# Mutating a minibinder against a CENP-V/GFA domain-containing protein

The target was a CENP-V/GFA domain-containing protein from Gammaproteobacteria.

Target sequence: MSHPLHGSCHCTNLQVHVGLSREPLDYQPRACDCGFCQAHGAAYISDAAGSLAIEWHEEPGRYRHGSRNAEFLFCRQCGVLVAVTYEADGRTFAALNVRALGSDTGFAAEAPASPQQLPPEQRIERWKKLWFADVVLRPATAAAPA

Starting binder sequence: NEEEEEKEEFKEFLKEFFKKFYEKYKKKYKGNLNRIWNQFLHNFWVFLRKLEKLAEKSEKAKKLLEIYAKMYDYMYKDKSFKELFKKVVR

Structure prediction before any mutation:
Amino acid sequence: MSHPLHGSCHCTNLQVHVGLSREPLDYQPRACDCGFCQAHGAAYISDAAGSLAIEWHEEPGRYRHGSRNAEFLFCRQCGVLVAVTYEADGRTFAALNVRALGSDTGFAAEAPASPQQLPPEQRIERWKKLWFADVVLRPATAAAPA
Amino acid sequence: NEEEEEKEEFKEFLKEFFKKFYEKYKKKYKGNLNRIWNQFLHNFWVFLRKLEKLAEKSEKAKKLLEIYAKMYDYMYKDKSFKELFKKVVR
Repeated sequence: MSHPLHGSCHCTNLQVHVGLSREPLDYQPRACDCGFCQAHGAAYISDAAGSLAIEWHEEPGRYRHGSRNAEFLFCRQCGVLVAVTYEADGRTFAALNVRALGSDTGFAAEAPASPQQLPPEQRIERWKKLWFADVVLRPATAAAPA
Repeated sequence: NEEEEEKEEFKEFLKEFFKKFYEKYKKKYKGNLNRIWNQFLHNFWVFLRKLEKLAEKSEKAKKLLEIYAKMYDYMYKDKSFKELFKKVVR
């Protein structure tokens, strides 16, 4: 059963559509303690059985660090970090930064996470198992602001 | 101005849809207005994706897409639409 949520970056350039397979209370955002994620105040949710679409009016900024296997998506207009992605073998996996969702999501309390303590190959296998695997990244339907 | 007049026309158009949509989903979400609003936006977005495909082959669908995509963009960006939803279903 799908439980939809929606959100965006601050300026609404990047728009986020989430389909969760469980009730929001079953998700505990993971507050990554690496320096980059801490600088953004980021915490992530994901659902291997759910769906994530990110659509934009203007292309997102993209950033890689560390092993450079993962790519962070942020709005080039307002700077808000929206997601982290991993692409391999024609597949896209992603985790969503909960800061891009509106208030009152109903998630469980976020908790610190240290995924960078895993070797890179183990991190990739963790992403493939835990992250959204039904991911669409595309330009928005052509809607002109009035 | 013309934008605010257009938004008011969209709001008047949407009132009965909001009421019917609330009744359809209130049991599933136990009356949680934020959750029902998220469901409304999701269903509208799904409708837009379907209309986008039809617009590849139909000029009528293309014209409708322009109107509904603008309505969706207002609902997404302008919180007064969510506030109207909450008001009309209380």

Nothing here was measured at the bench: all structures and all effects on binding were computed predictions.

## 1. E52->D

In the starting design, which served as the first reference, E52 on binder helix 2 formed a salt bridge with target R138 and rested against target T141. Shortening it to aspartate gave a variant that ranked lower and was set aside. The binder could no longer be placed reliably on the target. Aspartate keeps the charge but is one methylene shorter, so the salt bridge may have needed glutamate's reach.

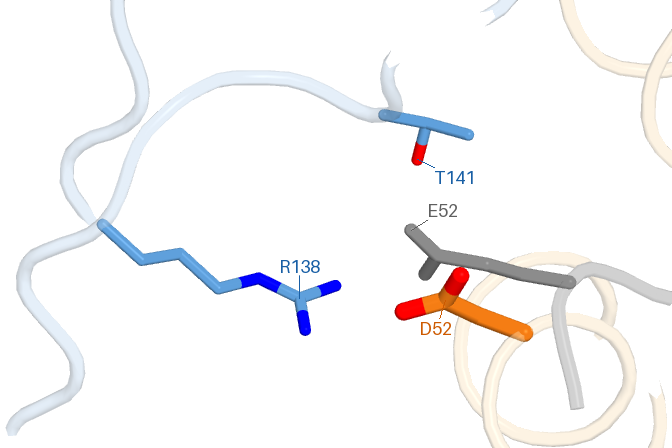
E52->D beside target R138 and T141, with the old side chain in gray, the new one in orange and target residues in blue. In every panel, a dashed line is a polar contact in that particular model; the text goes by what most predictions agree on, which may be fewer bonds.

## 2. Y76->R

Y76, on binder helix 3, lay against target H6, G7 and Q15 and hydrogen-bonded to the target backbone at G7 and V16. With arginine there, the binder was predicted to bind more weakly, and tyrosine stayed. The modelled arrangement was too uncertain to read contacts from. A long, flexible cation may have been a poor match for this largely uncharged patch.

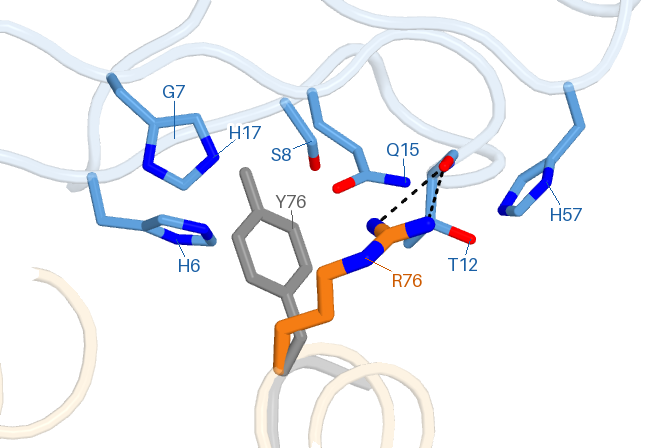
Y76->R among target residues including H6, G7, T12 and Q15.

## 3. E52->Y

This mutation put tyrosine in place of the binder glutamate that paired with target R138 and touched target T141. The variant ranked far lower than the reference and was dropped. No dependable complex emerged. Tyrosine removes the negative charge and adds a bulky ring, which could explain why it cost more than aspartate had.

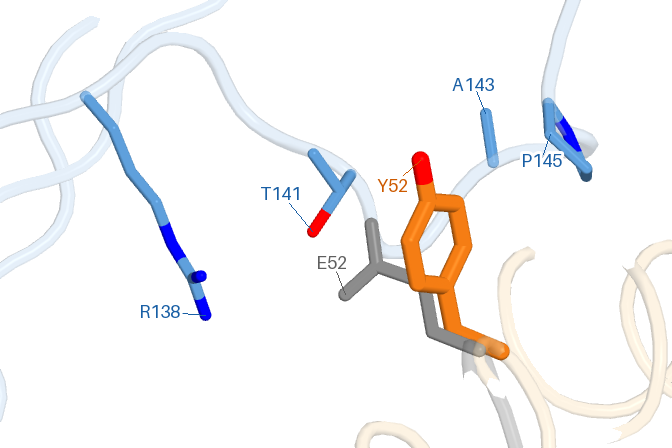
E52->Y with target R138, T141, A143 and P145.

## 4. N38->D

On binder helix 2, N38 leaned on target H6 and hydrogen-bonded to it. Changing it to aspartate was predicted to make the binder bind more tightly, and this variant became the reference. D38 kept a hydrogen bond to H6 and now packed against target L5, while binder D73 gained a hydrogen bond to target H57. A carboxylate is a stronger acceptor than an amide of similar size, so it probably made a better partner for the histidine.

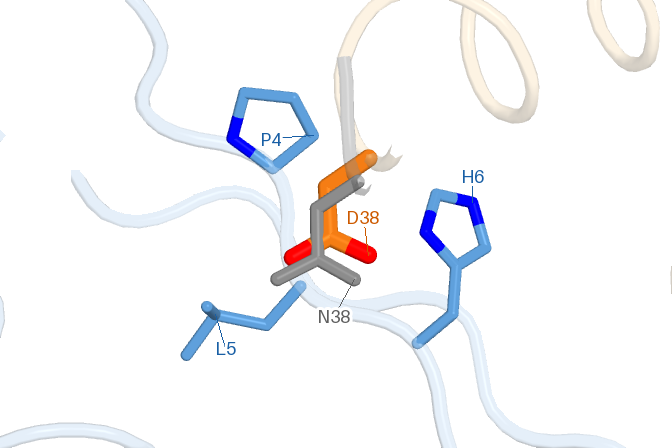
N38->D next to target P4, L5 and H6.

## 5. R35->H and Y72->N

R35, on binder helix 2, hydrogen-bonded to H3, formed a salt bridge with E23 and touched P24 of the target. Y72, on binder helix 3, lay against target H17 and hydrogen-bonded to it. Mutating them together, to histidine and asparagine respectively, left the ranking about level, and the reference was retained.

H35 settled against target H3, as did binder Y29, while N72 only grazed target Q15. Binder Y76 gave up its contacts with target G7 and gained a hydrogen bond to target H17. The new contacts may have offset the lost ones, and the salt bridge appeared dispensable in this setting.

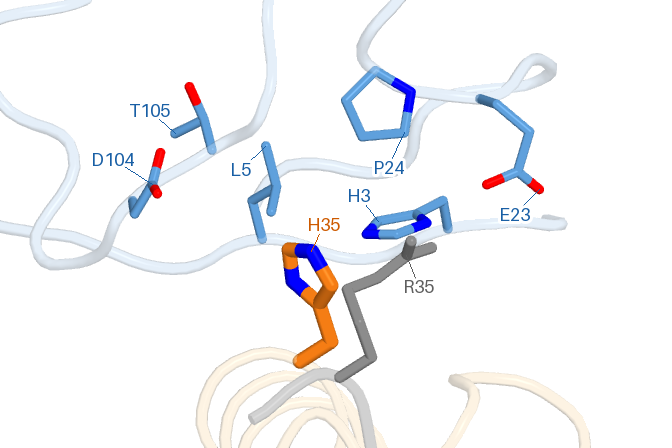
R35->H with nearby target residues, including H3, E23 and P24.

## 6. E66->D

Binder E66, on helix 3, made only glancing contact with target A143. Its aspartate variant ranked about the same as the reference and was not adopted. D66 had no lasting contact with the target, suggesting that side-chain length mattered little at this edge of the interface.

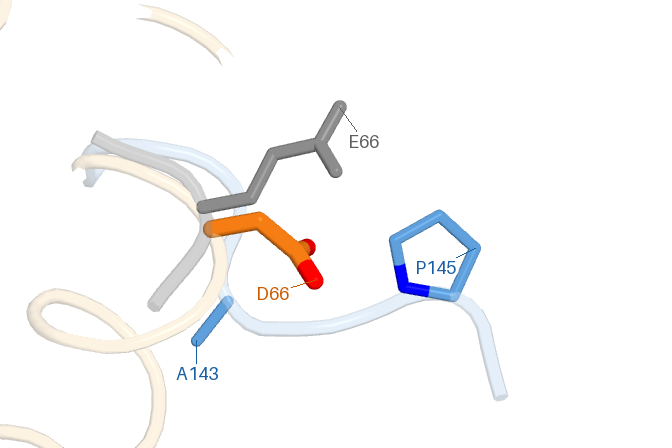
E66->D and target residues A143 and P145.

## 7. W45->S

W45, on binder helix 2, spread its ring across target H17, A53 and E55 and hydrogen-bonded to that glutamate. Replacing it with serine produced a variant predicted to bind far more weakly, so tryptophan was kept. The variant had no trustworthy placement on the target. Serine is much too small to cover these strand residues, and the likely cause was the loss of an anchor that combined a broad surface with a hydrogen-bond donor.

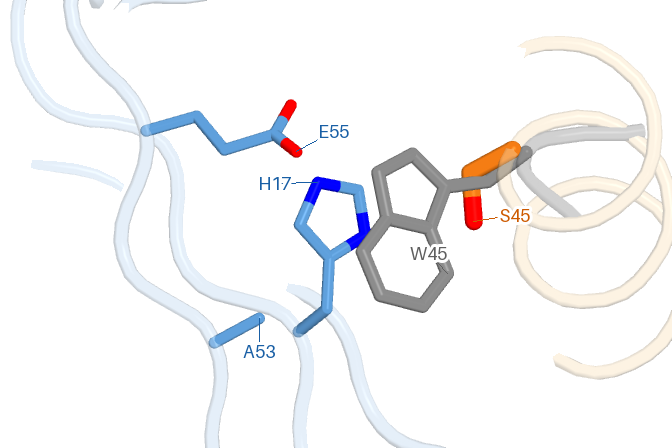
W45->S, overlaid on the earlier design's pose, with target H17, A53 and E55.

## 8. R35->K

Here lysine replaced binder R35, which contacted target H3, E23 and P24. The variant ranked lower and was discarded. Although still positive, K35 held no steady contact with the target. Since histidine had been tolerated in variant 5, charge alone seemed a poor guide. The flat groups of arginine and histidine may have settled against this surface more readily than lysine's mobile tip.

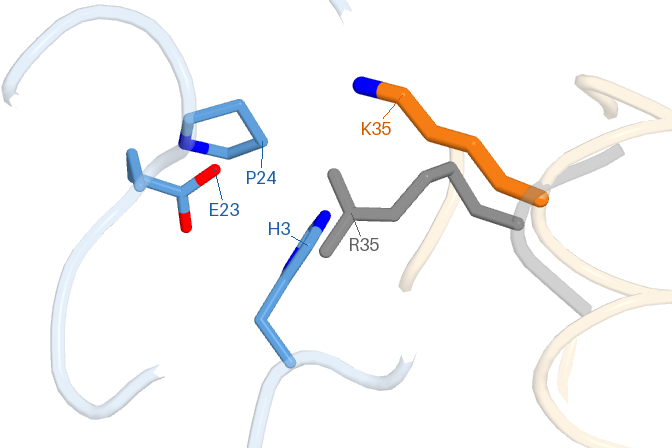
R35->K near target H3, E23 and P24.

## 9. D38->F

Binder D38, which touched target L5 and hydrogen-bonded to target H6, was changed to phenylalanine. Weaker binding was predicted, and aspartate remained. The ring lay against both residues but could not supply the hydrogen bond, and binder Y76 stopped packing against target G7. Nonpolar contact was apparently no substitute for a polar interaction with the histidine.

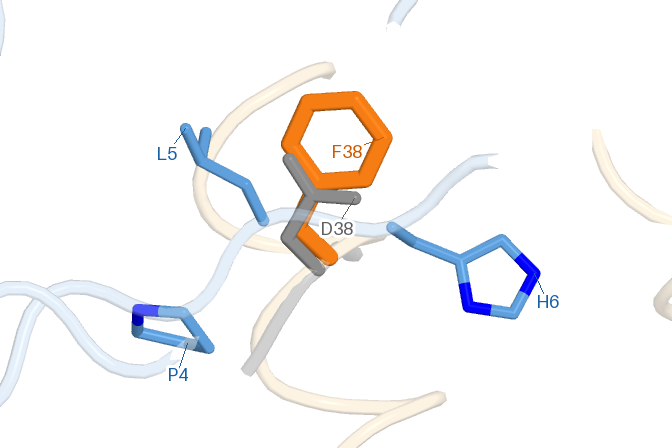
D38->F alongside target P4, L5 and H6.

## 10. L41->K

L41, on binder helix 2, rested against target H6. With lysine in its place the design ranked lower, leaving the reference unchanged. K41 still touched H6, but hydrogen bonds were lost between binder K28 and the backbone of target S2, and between binder R49 and target T141. A charge at this packing site may have nudged the binder enough to disturb distant contacts.

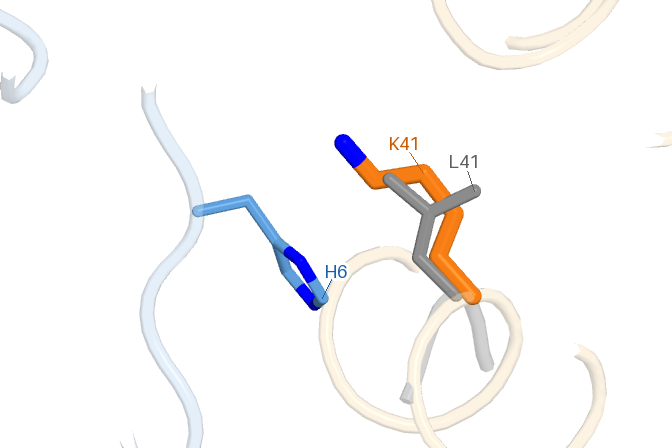
L41->K beside target H6.

## 11. Y72->N

This variant carried the asparagine mutation from variant 5 on its own, removing the binder tyrosine that packed and hydrogen-bonded with target H17. Predicted binding was essentially unchanged, and the mutation was not carried forward. N72 merely brushed target Q15. Binder Y76 again traded its contacts with target G7 for a hydrogen bond to H17, so a neighbor one helical turn away may have covered for the missing tyrosine.

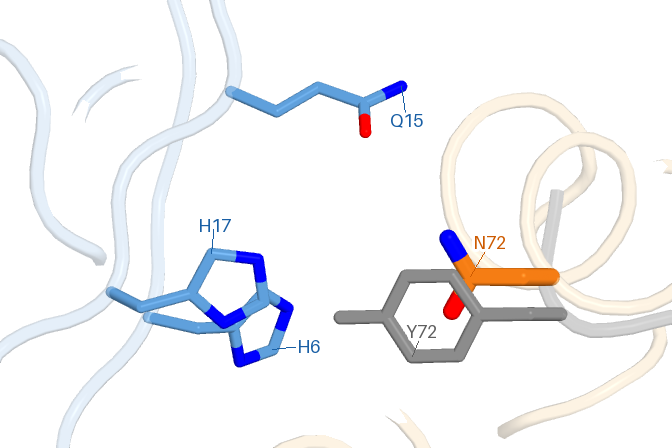
Y72->N with target H6, Q15 and H17.

## 12. Y76->R

Arginine replaced binder Y76 again, now in the reference containing D38. The tyrosine still lay against target H6, G7 and Q15 and bonded to the target backbone at G7 and V16. The variant ranked lower and was not kept.

This time the contacts could be read. R76 hydrogen-bonded to the backbone of target T12 and both bonded and packed with target Q15, while binder R49 lost its hydrogen bond to target T141. Arginine engaged neither target H6 nor G7, which suggested that its length carried it toward less useful partners.

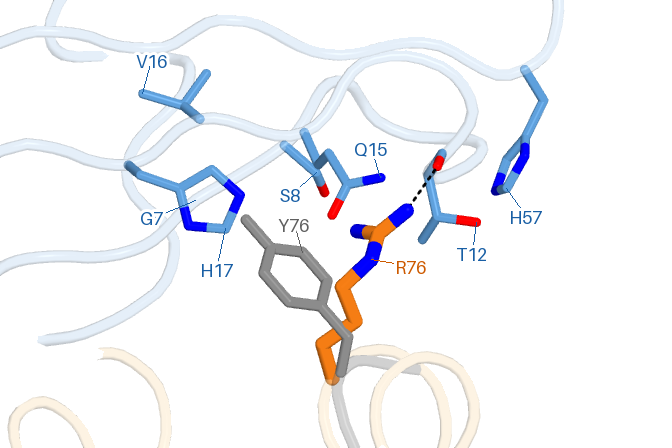
Y76->R among target residues including G7, T12, Q15 and V16.

## 13. Y76->N and K77->R

Adjacent residues on binder helix 3 changed together. Y76, in contact with target H6, G7, Q15 and V16, became asparagine, and K77, which touched target T12, became arginine. The variant was predicted to bind more tightly and took over as the reference.

N76 hydrogen-bonded to target H6 and rested on target Q15, and R77 stayed against target T12. Binder D38 also gained packing with H6 and a hydrogen bond to its backbone. The smaller residue at 76 may have let the binder close in around that histidine, but neither mutation was tried alone, so the credit belonged to the pair.

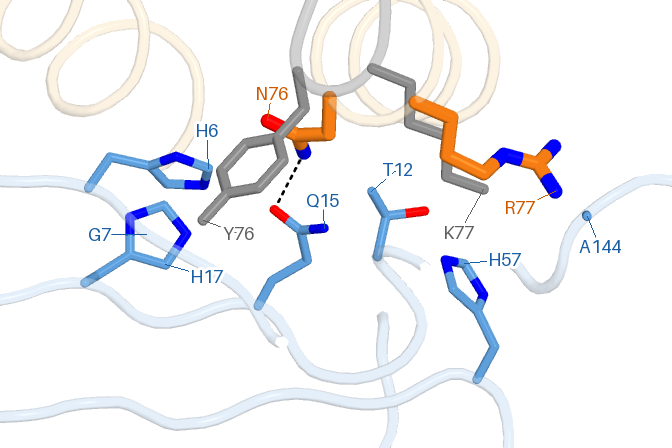
Y76->N and K77->R with surrounding target residues, including H6, T12 and Q15.

## 14. D73->Y

On binder helix 3, D73 hydrogen-bonded to target H57. A tyrosine there ranked roughly level with the reference, so aspartate stayed. Y73 lay against target H57, A144 and P145. Elsewhere, binder Y72 and Y74 gained packing with target H17 and P145 respectively, and binder R77 hydrogen-bonded to target T12. The contacts did not explain why all this brought no clear gain, though the target's C-terminal tail may have been too mobile to offer much.

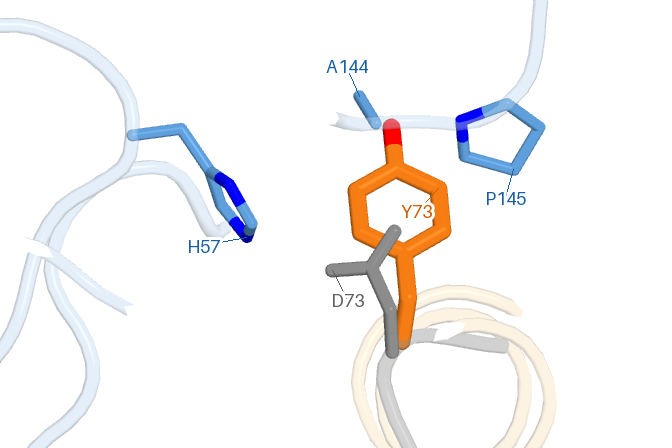
D73->Y near target H57, A144 and P145.

## 15. R77->L

Binder R77, which lay against target T12, was mutated to leucine. The result ranked lower, and arginine was retained. L77 still reached T12, but binder D38 lost its hydrogen bond to the backbone of target H6. A long polar side chain may have suited this loop better than a short hydrophobic one.

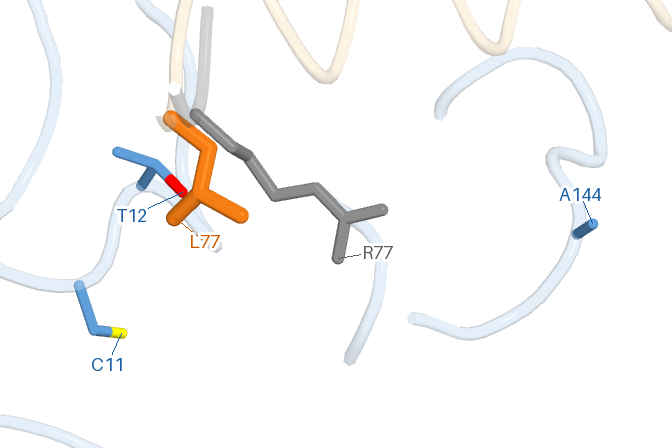
R77->L with target C11, T12 and A144.

## 16. R35->P

In the current reference, binder R35 formed a salt bridge with target E23 and leaned on target P24. The proline variant was predicted to bind more weakly and was set aside. P35 made no persistent target contact, and binder D38 lost its packing and backbone hydrogen bond with target H6, although binder Y72 gained packing with target H17. As with lysine, the position had let go of the target. Proline, which lacks a backbone NH, may also have distorted helix 2.

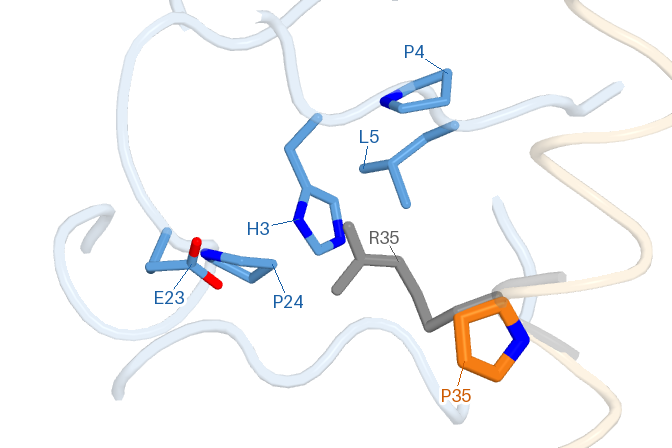
R35->P with target H3, P4, L5, E23 and P24.

## 17. L41->I

Binder L41, resting on target H6, was exchanged for its isomer isoleucine. This variant ranked higher and became the reference. I41 packed against the same histidine, while binder N76 lost its hydrogen bond to it, so the contacts alone did not account for the gain. Isoleucine branches closer to the backbone and may simply have fitted the ring better.

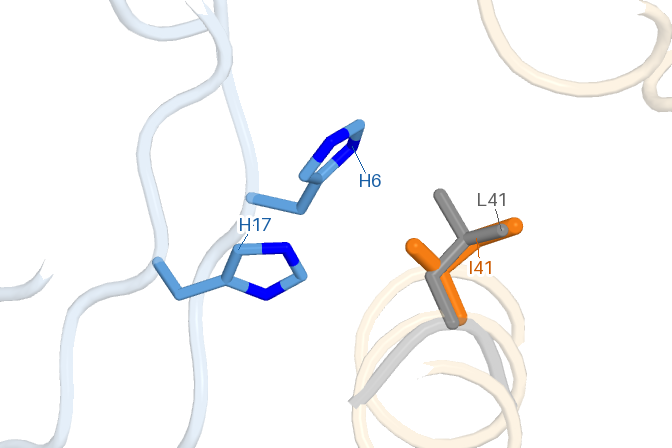
L41->I next to target H6 and H17.

## 18. R77->I

By this point binder R77 only skimmed target T12 and H57. Mutation to isoleucine gave weaker predicted binding, and the reference stood. I77 also made just a faint contact with T12, so the contacts offered little explanation. Together with the leucine variant, the result suggested that this probably exposed position preferred a polar or charged side chain.

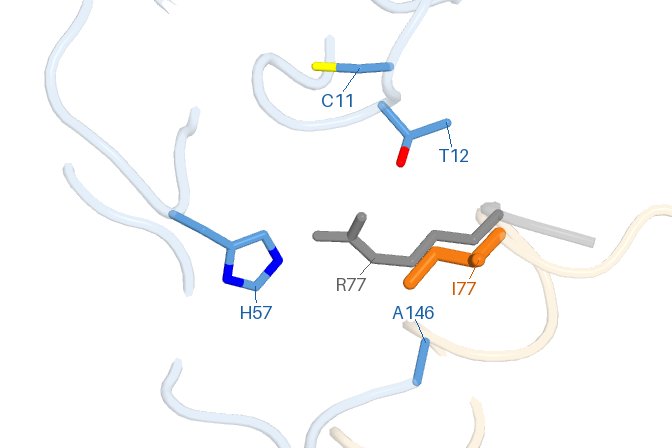
R77->I with target C11, T12, H57 and A146.

## The final design and what the target wants

The best design was variant 17, which carried N38->D, L41->I, Y76->N and K77->R. It ranked far higher than the starting design, and its interface was predicted with confidence.

Final binder sequence: NEEEEEKEEFKEFLKEFFKKFYEKYKKKYKGNLNRIWDQFIHNFWVFLRKLEKLAEKSEKAKKLLEIYAKMYDYMNRDKSFKELFKKVVR

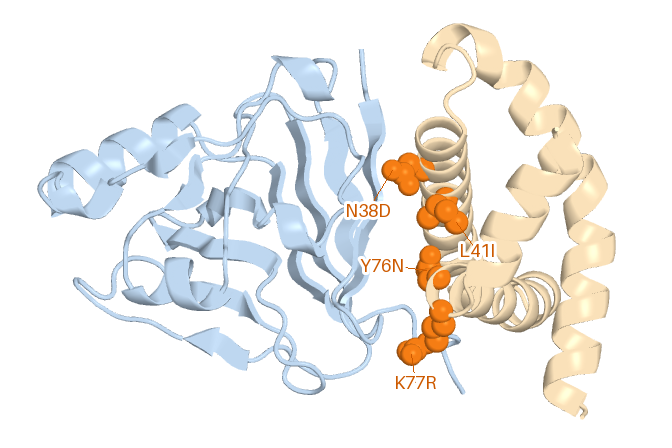
The whole final complex, with the target in pale blue, the binder in pale orange and the side chains that differ from the start as orange spheres.

The predictions favored a binder whose helix 2 carried most of the interface. The largest losses came at binder positions 45 and 52, which called for a tryptophan covering target H17, A53 and E55 and a glutamate long enough to reach target R138. Around target H6, the favored binder residues were a small hydrogen-bond acceptor at 38, with aspartate the best tried, and a branched hydrophobic residue at 41, with isoleucine ahead of leucine. Binder Q39 and H42 against target P4, and binder R49 paired with target E55, appeared in both the starting and final models but were never varied.

Binder position 35 seemed to need a side chain that stayed on the target, as arginine did at target E23 and P24. On binder helix 3, the predictions favored asparagine at 76, facing target Q15, together with arginine at 77. Binder positions 66, 72 and 73 tolerated the substitutions tried.

In the binder, the predictions argued against serine at 45, a shorter acid or an aromatic at 52, phenylalanine at 38, lysine at 41, lysine or proline at 35, arginine at 76, and aliphatic residues at 77. Preserving a charge or adding contacts did not by itself secure a higher rank, and reach and shape appeared to matter as well.